The target is a fimbrial protein from Proteus.

Target sequence: MSKVLLLIIFFSYFVSANSSLDVNFRGILTSTTCQLSSDSLEQEIAINNLRWQYLNEYGRSPIKYFFLNIEKCSDTDLAKTISITWKSNSVIVIDGNNYIATDGNTNILLGITNSDDKLIELNKPMQFSQVEKVGEMQKIKFGVFASKPNERNINIGDFISVVTFTVEYE

Starting minibinder sequence: SRLFFPLILRQGPEDFDDVDRAERFARRIGERLVENAPDDVLVTPVVTRRKDANGKERAVLDVDFRPRPQ

Predicted structure:
Amino acid sequence: MSKVLLLIIFFSYFVSANSSLDVNFRGILTSTTCQLSSDSLEQEIAINNLRWQYLNEYGRSPIKYFFLNIEKCSDTDLAKTISITWKSNSVIVIDGNNYIATDGNTNILLGITNSDDKLIELNKPMQFSQVEKVGEMQKIKFGVFASKPNERNINIGDFISVVTFTVEYE
Amino acid sequence: SRLFFPLILRQGPEDFDDVDRAERFARRIGERLVENAPDDVLVTPVVTRRKDANGKERAVLDVDFRPRPQ
């Protein structure tokens, strides 16, 4: 009888909670030859494995990274500036930093970061890079994290926020 | 040239709620999408229920995006 075999059996189980909610988007607006790639069209970002003890101890979750992949730019788009505006009606400003309030009862705030792990401003166009190549994929890195408000208790539970972003080429 | 995308930020997958709670969140997401839409975008959210392959009810949010008429 192998003790290693018993450990493998116990280690392999896990429970995945399924959302009882499906979200479908149709008619996403595009106006040019540049497009987000199909891999970038995931419209949900889940902050997995959020630990309430970690959030209470360190004040924020680790950053979860995601990418916007831009492709199929034409010759006329070359060297245009890529400008991205992240929008939310639920912005809270703390010490000059933009956070996004969440729906639910947790009191958690969310932060969006650039590729240098710095918080971005919402509701303001930001320049990220230029269109570098015709037709080829170009990645723009962002991050998201959950944050504990300074003097407020957090509650365990679900949280949801909806943001939008606009990509413009100038 | 402009691209517009909604993004949903949420806690990871967890289903401790019934379909009534999922429907309330679906309606809330729809409301936020309308509130956050650019002035030149018409956002039409529709919330329904349907059964999955196991016979369990799920909330379904369908959202249509189109340019506003000129």

All structures and effects described here are computed predictions, and none has been checked by experiment.

## Variant 1: P6K/G12V/D62E/F65L

P6K/G12V/D62E/F65L lowers predicted affinity relative to the starting design, which remains the parent. In that design, binder strand residues P6 and F65 rest against target F25, binder D62 pairs with target R26, and loop residue G12 makes a backbone hydrogen bond to target I47. The variant cannot be placed reliably, so disturbed packing around target F25 is only one possible cause.

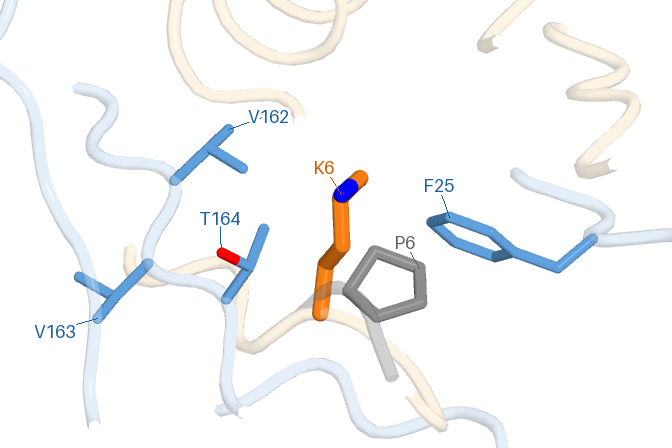
P6K near target F25 and V162 to T164, with the old side chain gray, the new one orange and target residues blue. In every panel, a dashed line is a polar contact in that particular model; the text goes by what most predictions agree on, which may be fewer bonds.

## Variant 2: R10G/P13I/F25R/N36L

With R10G/P13I/F25R/N36L, predicted affinity rises, and this variant becomes the parent. On the binder helix, L36 trades the hydrogen bonds of asparagine for broad packing against target K87 to N89 and V162 to T164, while R25 forms a salt bridge with target D158. In the first strand, G10 gives up a salt bridge to target E44 but keeps its backbone bonds to target I45 and I47. Binder loop residue I13 finds no lasting partner. The helix contacts plausibly help, although no mutation is isolated.

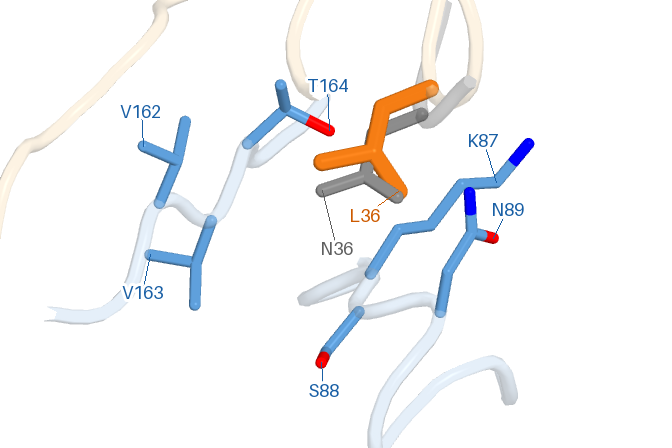
N36L beside target K87 to N89 and V162 to T164.

## Variant 3: G10R/L36I

G10R/L36I makes predicted affinity fall. It restores arginine to the first strand and puts a β-branched side chain on the helix, where leucine lies against target N89 and V162. Either mutation could fit less well, and no dependable model of the complex separates them.

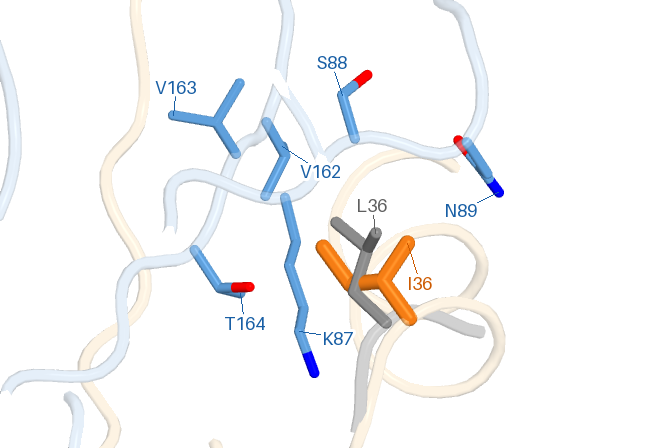
L36I with target K87 to N89 and V162 to T164.

## Variant 4: P67L

P67L leaves predicted affinity essentially unchanged and is not kept. At the end of the binder's third strand, proline only grazes target I28, whereas leucine reaches target L29. Binder F65 loses its own contact with that residue, so the mutation may simply exchange one contact for another.

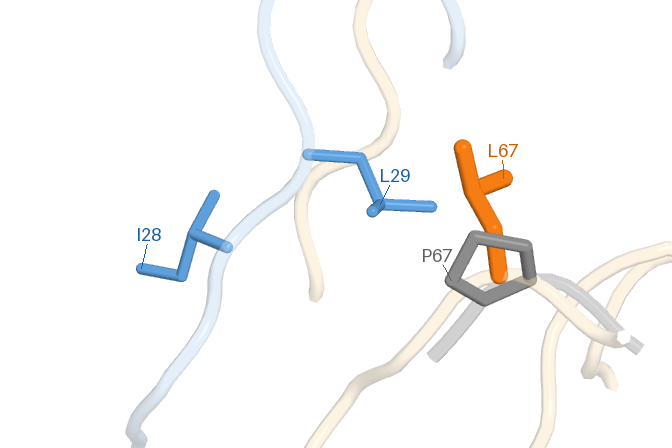
P67L next to target I28 and L29.

## Variant 5: Q11E/I13P/F16M/L36N

For Q11E/I13P/F16M/L36N, predicted affinity falls. Binder E11 preserves the strand pairing with target F159, and in the following loop P13 meets target D158 while M16 bonds to target S20. Binder N36 recovers its hydrogen bonds at the expense of leucine's packing, and binder R25 loses its salt bridge to target D158. These losses, or the added negative charge near that aspartate, could be responsible.

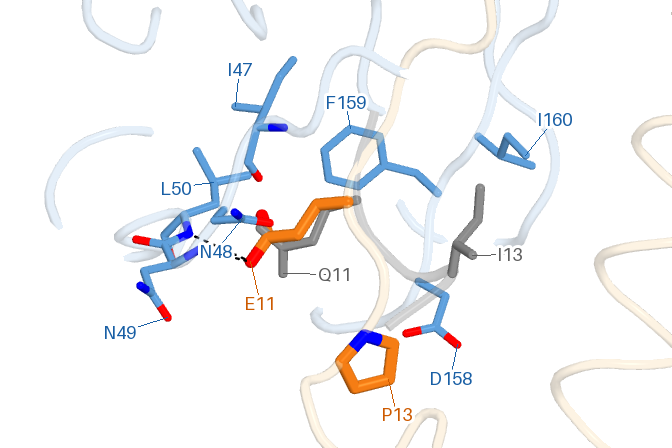
Q11E and I13P among target I47 to L50 and D158 to I160.

## Variant 6: P6E/I13F/R25F/L36N

P6E/I13F/R25F/L36N sends predicted affinity sharply down. Besides enlarging a loop residue, it undoes both helix mutations of variant 2 and places a carboxylate where binder P6 touches target F25. A charge would be costly to bury there, but the binding geometry is too uncertain to confirm this explanation.

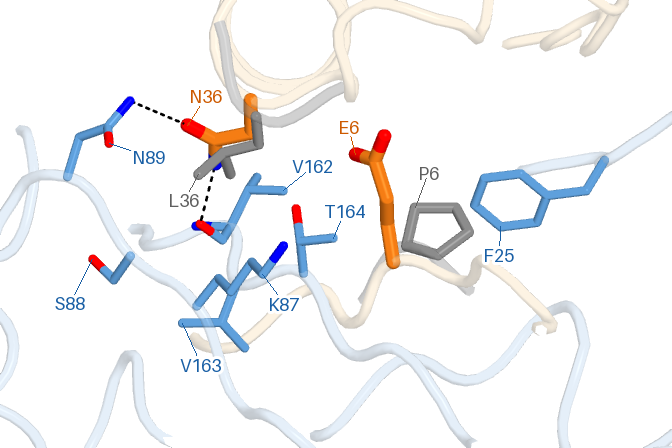
L36N and P6E with target F25, K87 to N89 and V162 to T164.

## Variant 7: L33I

L33I alone raises predicted affinity and is carried forward. This helix position stays against target F25 but no longer touches target V162, while binder F5 gains contacts with target F25 and E42. Since isoleucine adds no partner of its own, its shape may let the neighboring groups settle better around the target's aromatic ring.

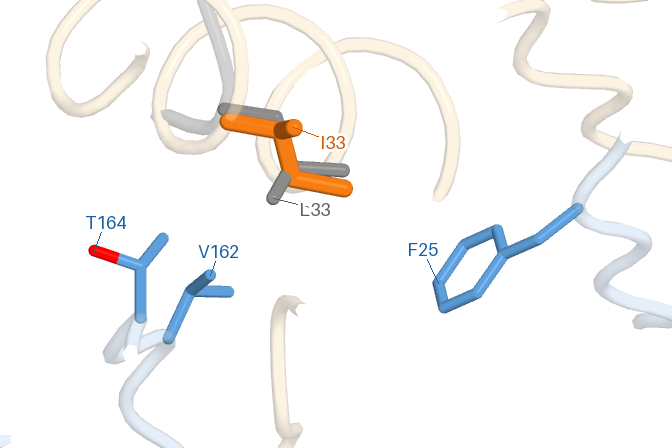
L33I facing target F25, V162 and T164.

## Variant 8: I33W/E35S

After I33W/E35S, predicted affinity falls. Tryptophan keeps the contact with target F25, extends to V23 and V162, and bonds to the backbone of V163. Serine, like the glutamate before it, hydrogen-bonds to target N89. The richer contacts do not explain the decline, but binder F5 loses what it gained in variant 7, suggesting that the large indole may crowd the site.

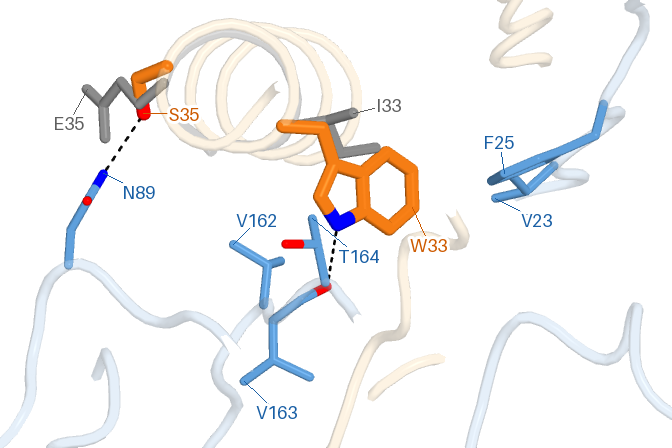
I33W and E35S with target V23, F25, N89 and V162 to T164.

## Variant 9: L61K/D64A

L61K/D64A causes a steep fall in predicted affinity. In the parent's third strand, L61 pairs with the backbone of target D22 and N24 and covers V23, whereas D64 only brushes target R26. No reliable complex emerges, but placing a charged lysine against valine seems the likelier liability.

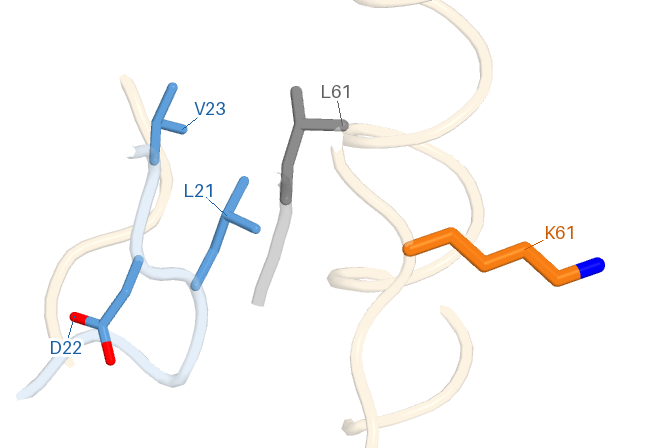
L61K, overlaid on the parent's pose, near target L21, D22 and V23.

## Variant 10: L3F/F5I/I13S/I29K

With L3F/F5I/I13S/I29K, predicted affinity falls far below the parent's. The first two mutations reshape strand side chains that lie against target L36 and F165, respectively. I29K puts a charge where the helix meets target V162, and I13S alters a lightly engaged loop position. Several nonpolar contacts may suffer together, though the variant's placement is unresolved.

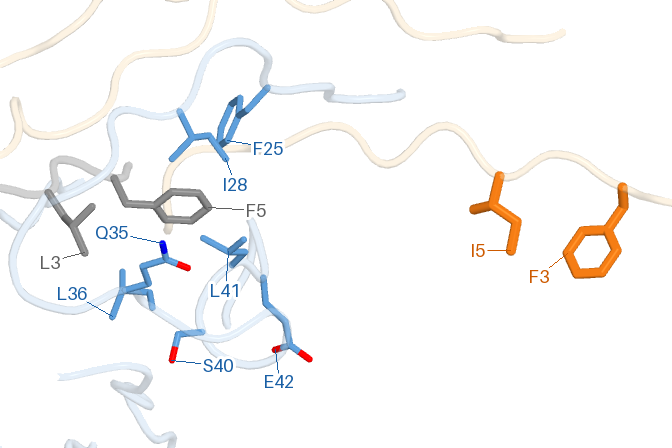
F5I and L3F, superimposed on the parent's pose, near target F25, Q35, L36 and L41.

## Variant 11: F65W/R66A

F65W/R66A brings a rise in predicted affinity, and both mutations enter the parent. In the third strand, tryptophan retains phenylalanine's contact with target F25 and spreads over target R26 and G27. Position 66 has little contact before or after. Binder D64 also gains a salt bridge to target R26, and binder Q11 a hydrogen bond to target G157. The broader ring plausibly suits the flat surface at a glycine, although removing the arginine may contribute.

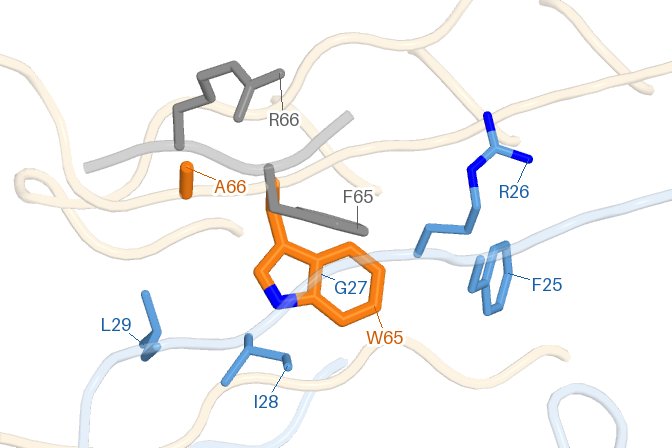
F65W and R66A along target F25 to L29.

## Variant 12: L3I/Q11F

L3I/Q11F lowers predicted affinity. At one end of the first strand, I3 adds packing against target V167. At the other, F11 reaches target N48 and L50 but cannot make glutamine's hydrogen bond to the backbone of target G157. Binder L36 also loses its bond to target T164. These polar losses may outweigh the added packing.

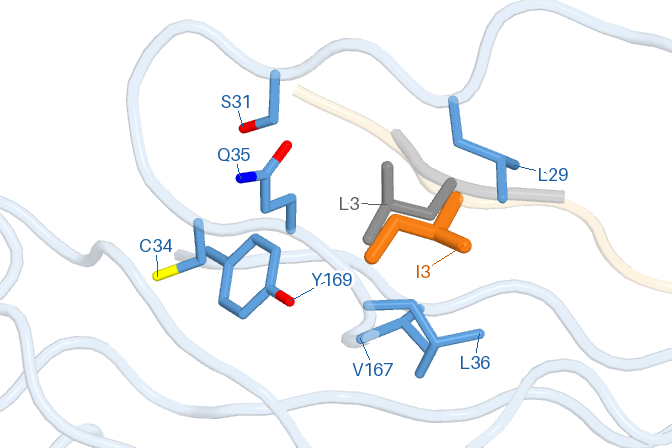
L3I among target Q35, L36, V167 and Y169.

## Variant 13: L3V/E14Q/F16K/V63R

L3V/E14Q/F16K/V63R produces a large fall in predicted affinity. Binder positions 3 and 5 lose their backbone bonds to target V167 and F165, as though the first strand were peeling away. Loop positions 14 and 16 release target S20 and L21. In the third strand, R63 brings a charge beside target F25 and loses valine's backbone pairing. The damage is too widespread to assign to one mutation.

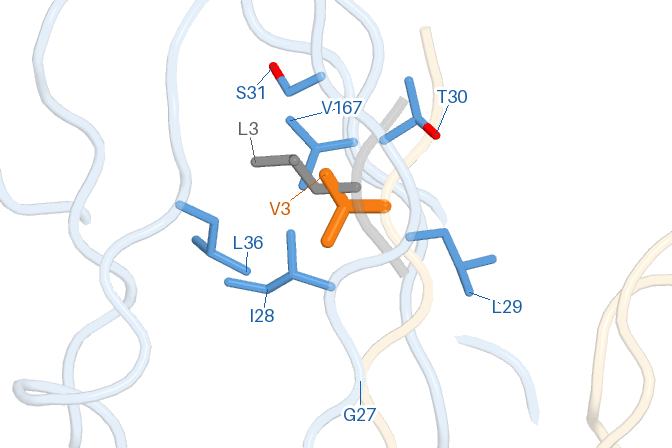
L3V near target I28, L36 and V167.

## Variant 14: S1N/L7F/E14Y/P67V

Under S1N/L7F/E14Y/P67V, predicted affinity falls. Binder N1 gains a hydrogen bond to target T32, Y14 replaces a like-charge approach to target E44 with a hydrogen bond, and V67 stays peripheral. In the first strand, F7 leaves target Q43 for I45 and F66 while remaining against W86 and F165. These contacts offer no clear explanation, although binder F5 does lose touch with target F25.

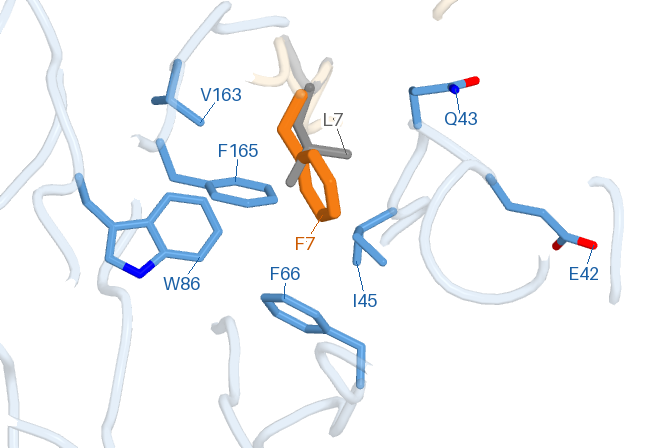
L7F surrounded by target Q43, I45, F66, W86 and F165.

## Variant 15: F5L/D18T

F5L/D18T cuts predicted affinity sharply. Leucine keeps the strand pairing and the contacts with target F25 and F165, but touches target L36 in place of L41. Binder R2 also loses its salt bridge to target E168. Because loop position 18 hardly meets the target in either form, loss of the aromatic ring is the more probable cause.

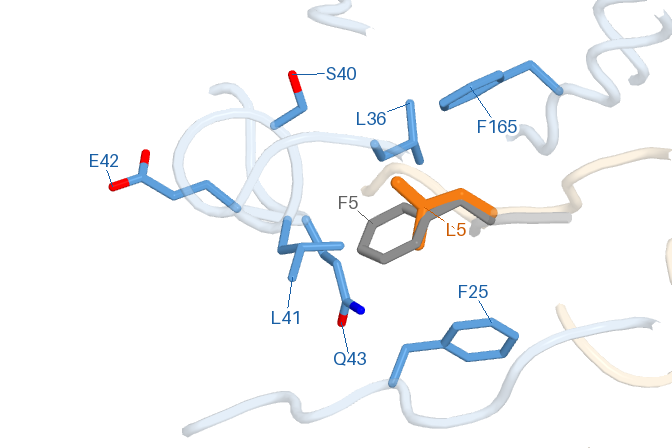
F5L among target F25, L36, L41 and F165.

## Variant 16: E35I/R50H

With E35I/R50H, predicted affinity falls steeply. In the parent, helix residue E35 hydrogen-bonds to target N89, and second-strand R50 forms a salt bridge with target D22. Isoleucine has no polar side-chain group, and histidine is shorter than arginine and mostly neutral. Both links are probably lost, though the modelled complex is too uncertain to show it.

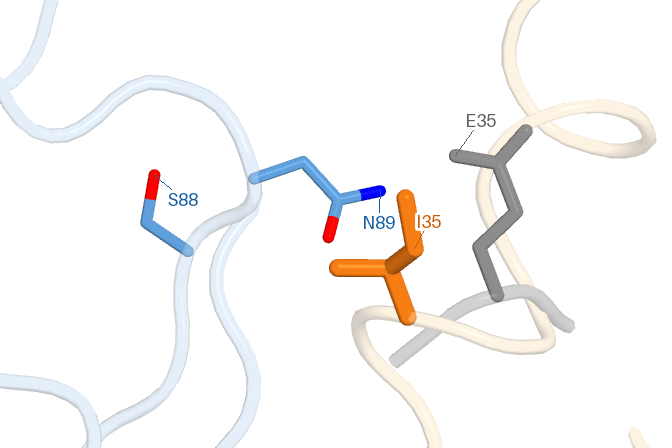
E35I, laid onto the parent's pose, beside target S88 and N89.

## Variant 17: G10R/W65F

G10R/W65F restores two starting residues, and predicted affinity falls markedly. Binder R10 regains its salt bridge to target E44, while F65 touches target L29 instead of covering R26 and G27. Along the first strand, L7 shifts its packing, and R2 and Q11 lose their links to target E168 and G157. The arginine may unsettle the strand, the smaller ring may pack less well, or both.

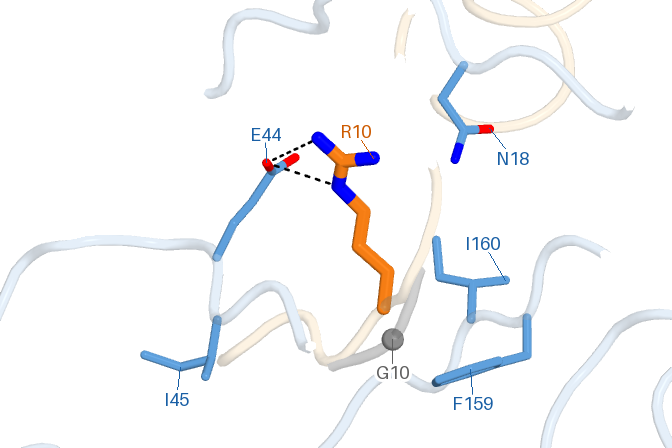
G10R near target E44, I45 and I160.

## Variant 18: P6K/G12T/F16M/W65F

P6K/G12T/F16M/W65F greatly lowers predicted affinity. Binder P6 and W65 both touch target F25 in the parent, while loop residues G12 and F16 lie by target D158 and L21, respectively. As in variant 1, which also combines P6K with a larger residue at position 12, no trustworthy binding arrangement results. Those shared features are suspects, but neither is tested alone.

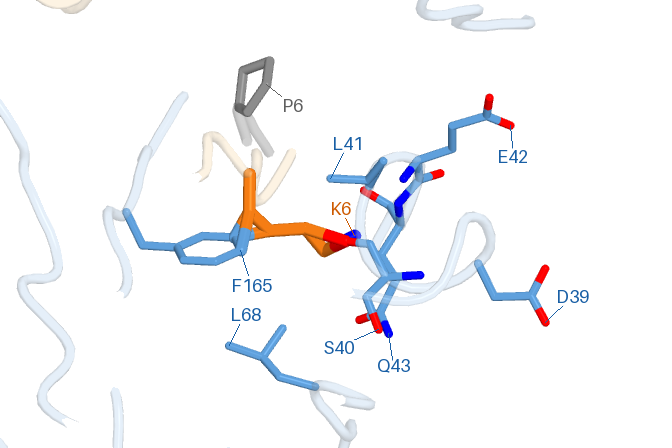
P6K with target D39 to Q43, L68 and F165.

## Variant 19: L3I/D64E

L3I/D64E raises predicted affinity, and both mutations are kept. Binder I3 preserves leucine's contacts with target Q35 and L36 and adds packing against V167 and Y169. In the third strand, E64 loses aspartate's salt bridge to target R26. Better filling at position 3 is the more visible explanation and would point to Q11F as the liability in variant 12, though L3I never appears alone.

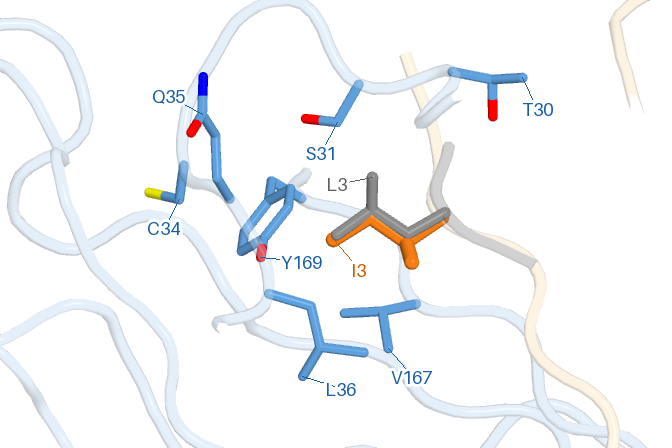
L3I against target Q35, L36, V167 and Y169.

## The resulting design

Variant 19 is the best design overall, with predicted affinity far above that of the start and a confidently modelled interface. It carries L3I/R10G/P13I/F25R/L33I/N36L/D64E/F65W/R66A.

Final sequence: SRIFFPLILGQGIEDFDDVDRAERRARRIGERIVELAPDDVLVTPVVTRRKDANGKERAVLDVEWAPRPQ

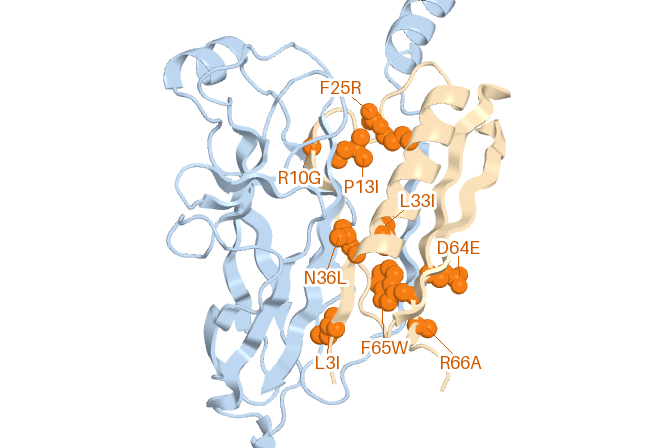
The final complex, with the target pale blue, the binder pale orange and side chains that differ from the start as orange spheres.

## What the target asks of a binder

The predictions favor a binder whose first and third strands pair with the target backbone and carry well-fitted nonpolar side chains. On the first strand, these are isoleucine at 3, phenylalanine at 5 and leucine at 7, accompanied by glycine at 10 and a hydrogen-bonding glutamine at 11. Target F25 is the center of the packing, enclosed by binder F5, P6, I8, I33, V63 and W65. On the helix, the models favor isoleucine at 33, the only gain traced to a single mutation, and leucine at 36. They also support keeping the polar links from binder E35 and R50 to target N89 and D22.

Predicted affinity falls in variants that put charges at nonpolar binder positions 6, 29, 61 or 63, shrink positions 3, 5 or 65, or enlarge positions 7, 10 or 33. These warnings come from combined mutations, but together they suggest that fit and intact strand pairing matter more than extra contacts.